User: A loop tyrosine lies among the aromatic and acidic side chains of a site on my target, a MORN repeat protein from Rhodobacterales. What suits a nanobody binding there?

Target: MRHFLCAAVAAFAATPLWAGELASGDEITSTISGNTVQGSMADGSAYTEFYDTDGTIKGADYTGAWRVEDDQMCFDYGEEENCWGVAIDGESVTWMNGDTADGTGTVVSGNPNEF

Starting nanobody: QVQLQESGGGLVQAGGSLRLSCAASGRTISDYATGWYRQAPGKEREFVATIFRRGTTFYADSVKGRFTISRDNAKNTVYLQMNSLKPEDTAVYYCAAFQLRGGPGFDLSVEAIDYWGQGTQVTVSS

This is the structural model for those sequences.
């Protein structure tokens, strides 16, 4: 039996973005709450933050507030609040600004840096 | 472009107090996060204190409880009140201004600073 060749679909200029699913708000909470994320942003900035279960962000020399809303994680360090989509793959997280992957991190259980 | 001019440095005895000022020109200081950094002889420049646009403050552990950062928007000026000074506080103090990058984490390291003042010497005698 001959299989018909499907017409070659012209490759759309698909964004080269990571095509995985964004996490739901519940997945963000279960992954982030009470845990530490260590990683870097696309501008090269390194970070390590503990996300306490009470909605506090704790860093080495600073604090902030986090919350989950509309399937996004929101960050407030005493400036305007900003919210990000989160792609989660095991222990790895990717911070999504719209369709752009703006940073990455690795989830570490608990507060190992004692922030 | 913002220009930053420090003043108020000098010689002070241990246990004494000193107030540094950082006058901004060219732009409104409240449009920036601003802070103080210091560099002791033979050491790298290090974070001391920052005040964000909405007034939230953060301090290095070594100065918490002794130093207070504040801002006077009418004078376009940021201050560092330094109390209970120690010989270890001897350094050139720099005023700094930067814009926070939104999202996870931020970097208070020297490399993250957009604008620097010229520095003012603080010397704490034992």

Model: Each variant is compared with the baseline, the best design so far. All structures and effects on binding are computed predictions, not measurements. Mutations are in the binder, and numbering is sequential along each chain rather than by an antibody scheme.

User: What does threonine 56 to leucine do in CDR2?

Model: Thr56 only grazes target Tyr77 and Gly78. The mutation is predicted to impair binding. No reliable pose emerges, so contacts cannot explain why.

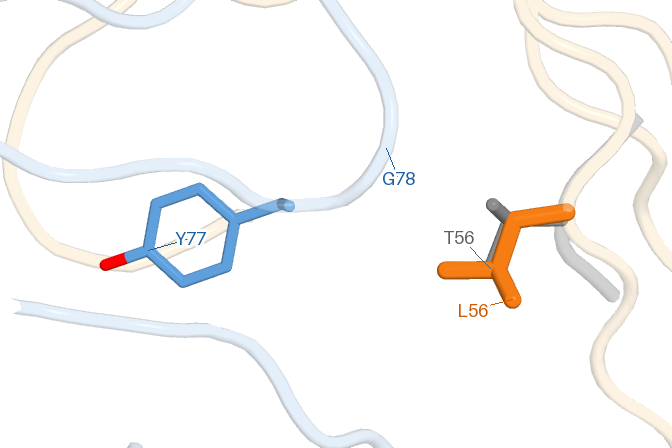
Threonine 56 to leucine, with the old side chain gray, the new one orange, and target Tyr77 and Gly78 blue. Only one of the repeated predictions is pictured each time, with dashes for its possible hydrogen bonds; the text goes by what most predictions agree on, which may be fewer bonds.

User: And phenylalanine 58 to leucine, also in CDR2?

Model: Phe58 rests against target Tyr62 and Thr63. Predicted affinity decreases, and the binder's placement becomes uncertain. Leucine may be a poor substitute for the flat ring.

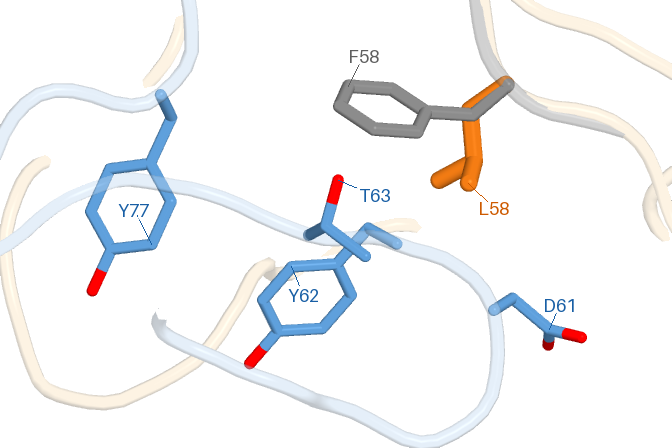
Phenylalanine 58 to leucine, overlaid on the earlier pose beside target Tyr62 and Thr63.

User: Phenylalanine 58 to lysine?

Model: This trades the same ring contacts for a flexible, charged chain. The calculation disfavors it and yields no dependable pose. Target Asp61 is nearby, but any attraction apparently fails to compensate.

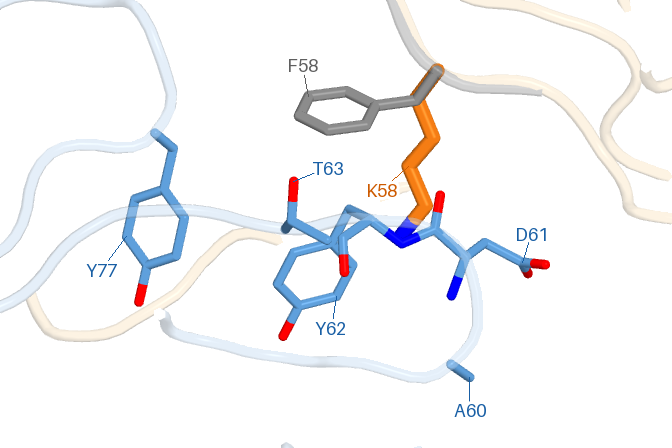
Phenylalanine 58 to lysine, overlaid on the earlier pose near target Asp61, Tyr62 and Thr63.

User: What about phenylalanine 58 to tryptophan?

Model: The side chain facing target Tyr62 and Thr63 stays aromatic but grows. Predicted affinity is lower, again without a trustworthy pose, suggesting that aromatic character alone is insufficient.

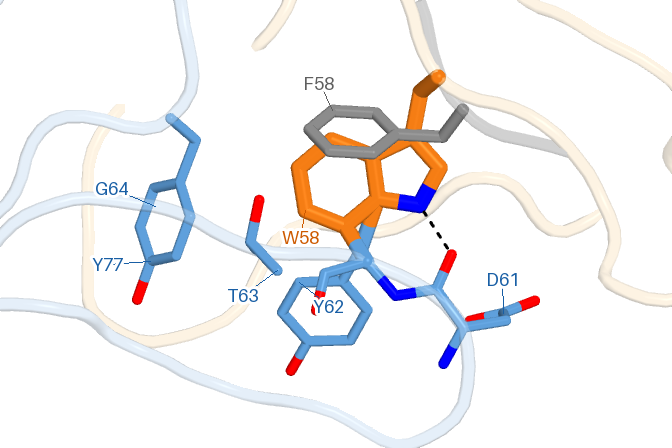
Phenylalanine 58 to tryptophan, near target Tyr62, Thr63 and Gly64.

User: How does phenylalanine 52 to leucine fare?

Model: Phe52, in CDR2, lies against target Tyr77, Gly78 and Glu79. Predicted affinity increases greatly, and Leu52 enters the baseline. Leucine keeps the Gly78 and Glu79 contacts but leaves Tyr77. It may ease crowding in this particular design, though the contacts do not establish that.

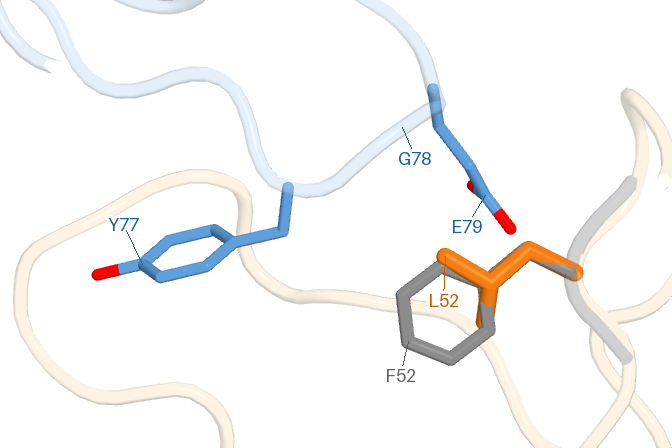
Phenylalanine 52 to leucine, beside target Tyr77, Gly78 and Glu79.

User: In CDR3, what about proline 104 to threonine?

Model: Pro104 nestles among target Met41, Phe75, Trp84 and Trp95. The mutation is predicted to impair binding severely, and no convincing pose remains. Proline's compact, nonpolar ring probably fits this hydrophobic patch while holding the binder's loop in shape.

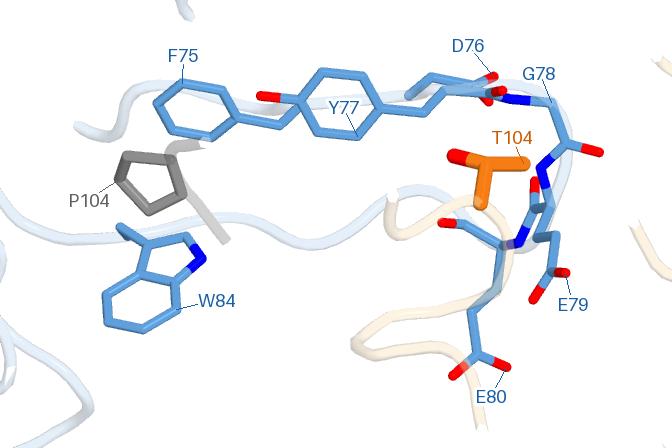
Proline 104 to threonine, overlaid on the earlier pose with target Phe75, Tyr77 and Trp84.

User: And glycine 102 to proline?

Model: The backbone of Gly102 hydrogen-bonds to target Asn82. This variant is favored by the calculation and becomes the baseline. Proline packs against target Asn82 and Trp84, although that hydrogen bond disappears, as does one the previous baseline makes from binder Phe106's backbone to target Tyr62. Added packing and a stiffer loop plausibly outweigh those losses.

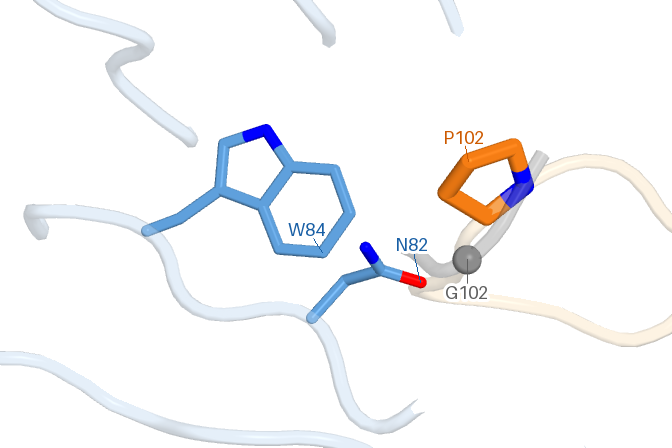
Glycine 102 to proline, beside target Asn82 and Trp84.

User: What happens with phenylalanine 106 to valine?

Model: Phe106 contacts target Tyr62 and Tyr77. Predicted affinity is much higher, so Val106 is carried forward. Valine still touches both tyrosines and restores the backbone hydrogen bond to Tyr62. Its smaller side chain probably lets the backbone settle against the target.

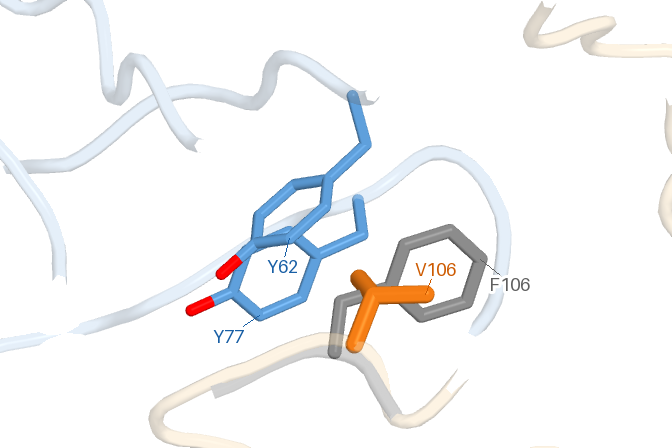
Phenylalanine 106 to valine, with target Tyr62 and Tyr77.

User: Aspartate 107 to tyrosine?

Model: Asp107 just brushes target Ser45. Predicted affinity decreases. Tyrosine makes fuller contact with Ser45, so added contact is no guarantee of a gain, and the cause is unclear.

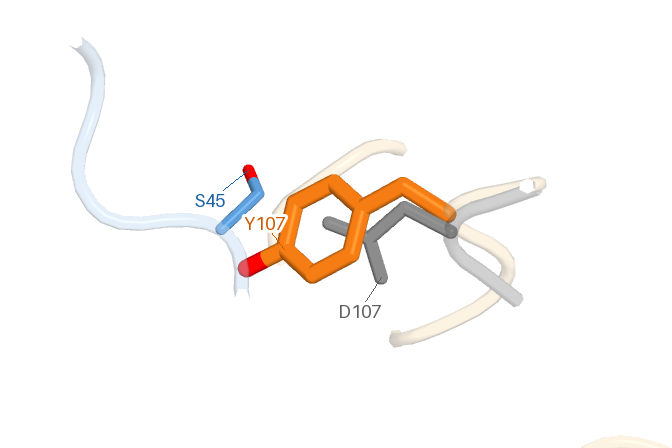
Aspartate 107 to tyrosine, beside target Ser45.

User: What about leucine 108 to isoleucine?

Model: Leu108 lightly touches target Asp61 and Tyr62. The calculation disfavors the swap. Isoleucine retains only the faint Asp61 contact, and branching nearer the backbone may suit this loop less well.

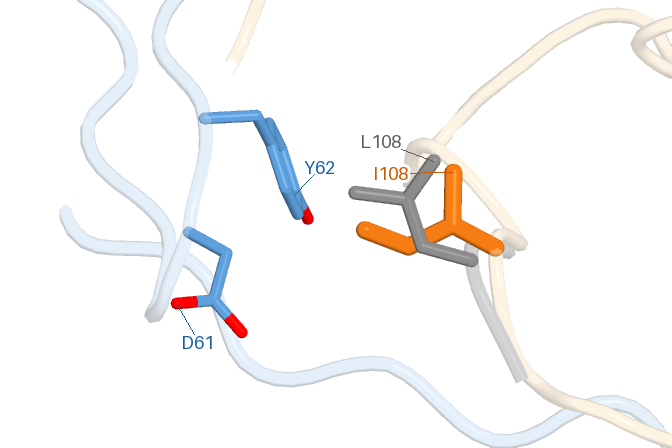
Leucine 108 to isoleucine, near target Asp61 and Tyr62.

User: And phenylalanine 98 to tryptophan?

Model: Phe98, in CDR3, has no persistent contact with the target. Predicted affinity is essentially unchanged, so the baseline stands. Tryptophan makes no lasting contact either, which may explain the tolerance, while binder Thr56 replaces Leu52 against target Gly78.

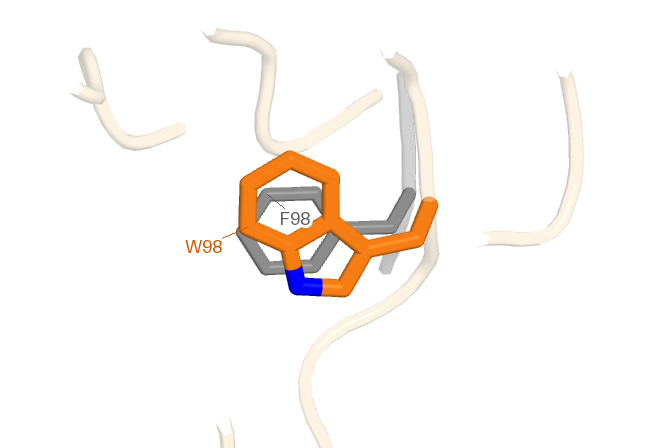
Phenylalanine 98 to tryptophan, with no target residue close enough to draw.

User: How about proline 104 to isoleucine?

Model: In this baseline, Pro104 touches target Tyr47 as well as Met41, Phe75, Trp84 and Trp95. Predicted affinity decreases sharply. The binder adopts a different pose, with isoleucine against target Tyr77. Together with the threonine variant, this suggests that proline's shape and backbone constraint matter beyond hydrophobicity.

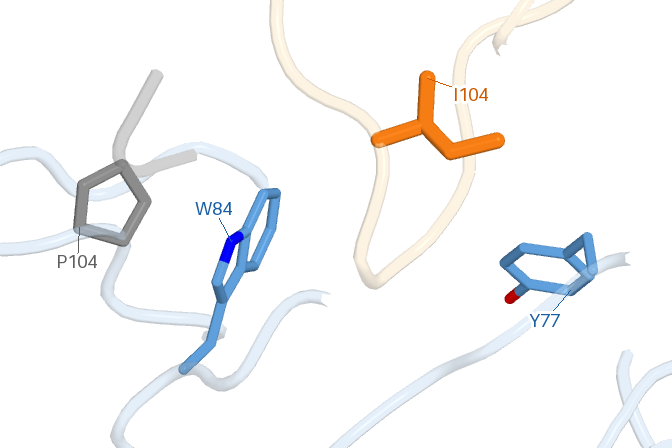
Proline 104 to isoleucine, with the old binder overlaid on the new pose near target Tyr77 and Trp84.

User: What does arginine 54 to asparagine do?

Model: Arg54, in CDR2, lies against target Glu79 and hydrogen-bonds to its backbone. The mutation is predicted to impair binding. Asparagine moves both interactions to target Gly78. Arginine's reach and positive charge probably suit this acidic loop better.

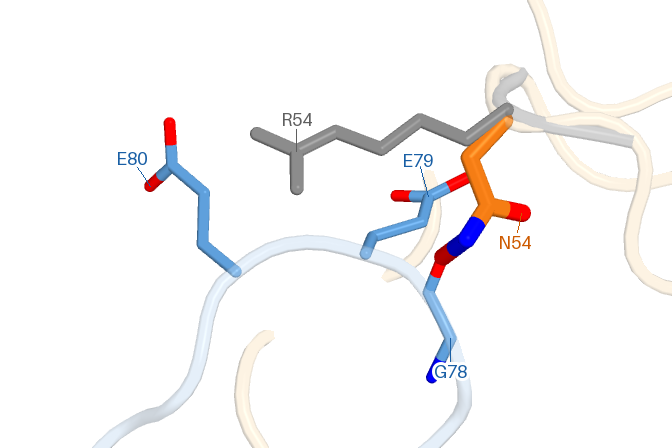
Arginine 54 to asparagine, near target Gly78, Glu79 and Glu80.

User: Tyrosine 59 to histidine?

Model: Tyr59, in CDR2, skims target Asp61. The calculation shows no clear preference, and tyrosine stays. Histidine makes the same marginal contact, consistent with a peripheral position.

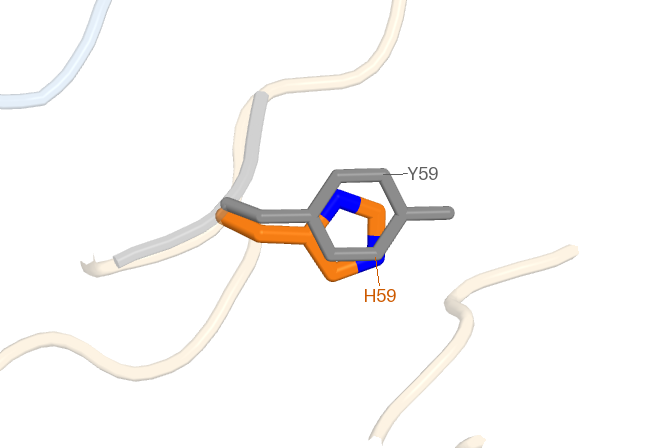
Tyrosine 59 to histidine, with no target residue within drawing range.

User: What if we reverse a mutation, taking leucine 52 to phenylalanine?

Model: Leu52 sits against target Gly78 and Glu79. Predicted affinity is about the same, so leucine remains. Phenylalanine contacts target Tyr77 and Glu79, while binder Thr56 gains packing on target Gly78 and a hydrogen bond to its backbone. Leucine's earlier advantage thus seems to depend on context: the baseline now includes Pro102 and Val106, and this comparison cannot separate their influence.

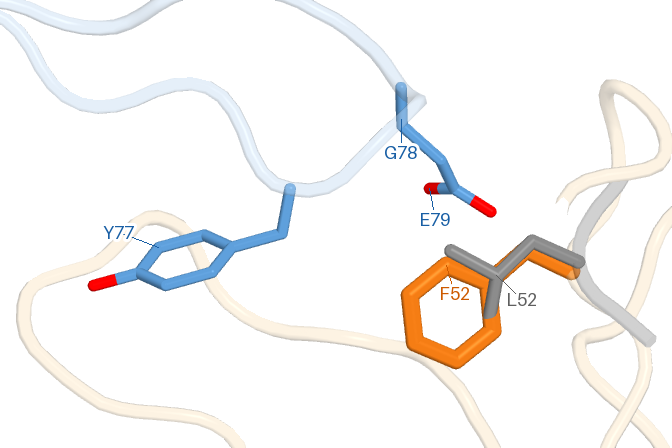
Leucine 52 to phenylalanine, beside target Tyr77, Gly78 and Glu79.

User: And glycine 105 to tyrosine?

Model: Gly105 uses its backbone to hydrogen-bond with target Glu49 and Tyr77. Predicted affinity is lower. Tyrosine keeps the Tyr77 bond, packs against target Met41, Ser45 and Tyr47, and hydrogen-bonds to Ser45, but loses the Glu49 bond.

Its neighbors adjust too. Binder Pro104 trades packing on target Tyr47 for a backbone bond to Tyr77, and target Tyr62 gains contact with binder Leu108 but loses its bond to Val106. Accommodating the ring probably distorts a closely fitted loop.

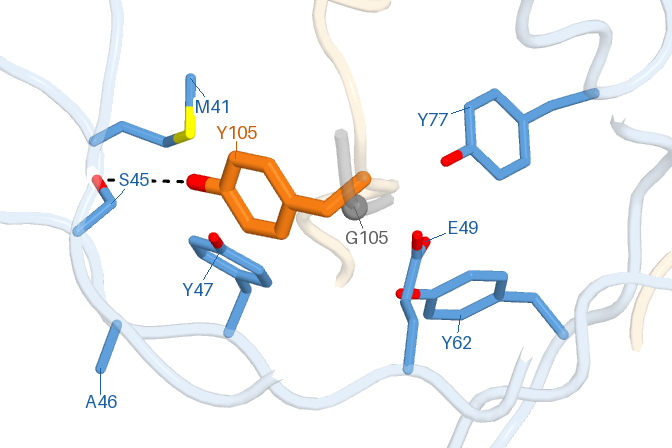
Glycine 105 to tyrosine, among target Met41, Ser45, Tyr47, Glu49 and Tyr77.

User: What about phenylalanine 58 to histidine?

Model: Phe58 still leans on target Tyr62 and Thr63. The variant is strongly disfavored by the calculation. Histidine retains only Tyr62, while binder Thr56 picks up target Gly78. The smaller, more polar ring likely covers this surface poorly.

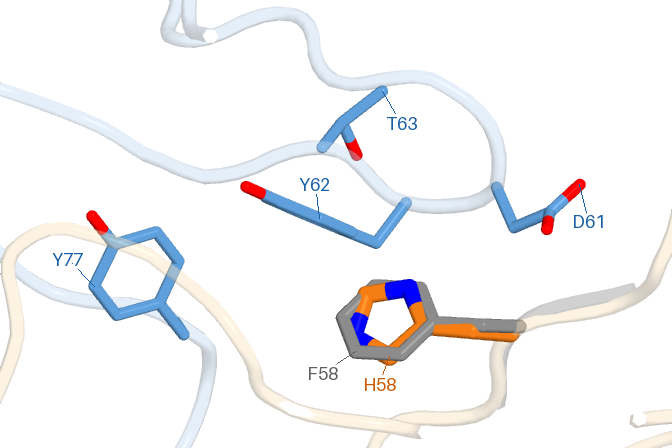
Phenylalanine 58 to histidine, near target Tyr62 and Thr63.

User: And phenylalanine 58 to isoleucine?

Model: A branched aliphatic group replaces the ring on target Tyr62 and Thr63. Predicted affinity decreases. Isoleucine touches target Asp61 and Tyr62 but misses Thr63. Elsewhere, binder Asp107 gains packing on target Ser45, and binder Leu52 loses target Gly78. Every replacement tried here points toward a preference for phenylalanine's size and flat, nonpolar face.

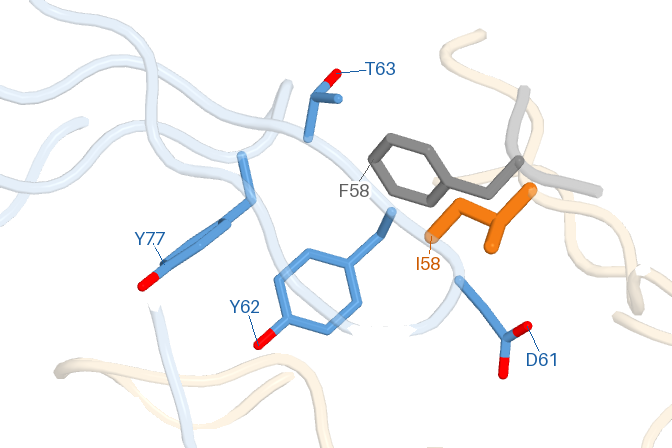
Phenylalanine 58 to isoleucine, near target Asp61, Tyr62 and Thr63.

User: Which design ranks highest overall?

Model: It combines phenylalanine 52 to leucine, glycine 102 to proline and phenylalanine 106 to valine. Its predicted affinity is far higher than the starting design's, and its interface is modelled with confidence.

Its sequence: QVQLQESGGGLVQAGGSLRLSCAASGRTISDYATGWYRQAPGKEREFVATILRRGTTFYADSVKGRFTISRDNAKNTVYLQMNSLKPEDTAVYYCAAFQLRPGPGVDLSVEAIDYWGQGTQVTVSS

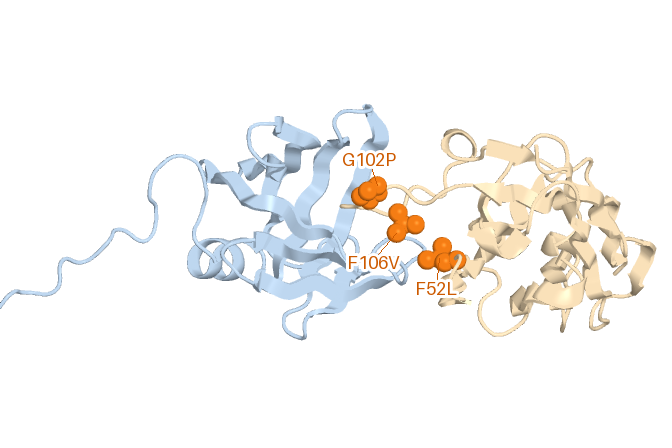
The whole final complex, with the target pale blue, the binder pale orange, and side chains differing from the start as orange spheres.

User: So what does this target want from a binder?

Model: The predictions favor a CDR3 with compact residues against the target's aromatic surface. Binder Pro104 covers target Met41, Tyr47, Phe75, Trp84 and Trp95, with binder Pro102 alongside on Asn82 and Trp84. Binder Gly105 and Val106 supply backbone hydrogen bonds, the former to target Glu49 and Tyr77, the latter to Tyr62.

In CDR2, they favor Phe58 against target Tyr62 and Thr63, and Arg54 at target Glu79. Binder Arg53 forms modelled salt bridges with target Glu79 and Glu80, as does binder Arg101 with target Asp43, though no variant tests either. Position 52 accepts leucine or phenylalanine in the final setting, and positions 59 and 98 tolerate the aromatic swaps tried.

The predictions argue against replacing binder Pro104 or Phe58, shortening Arg54, or placing large rings at 105 and 106. Even light contacts deserve care, since the mutations tried at 56, 107 and 108 are all predicted to impair binding.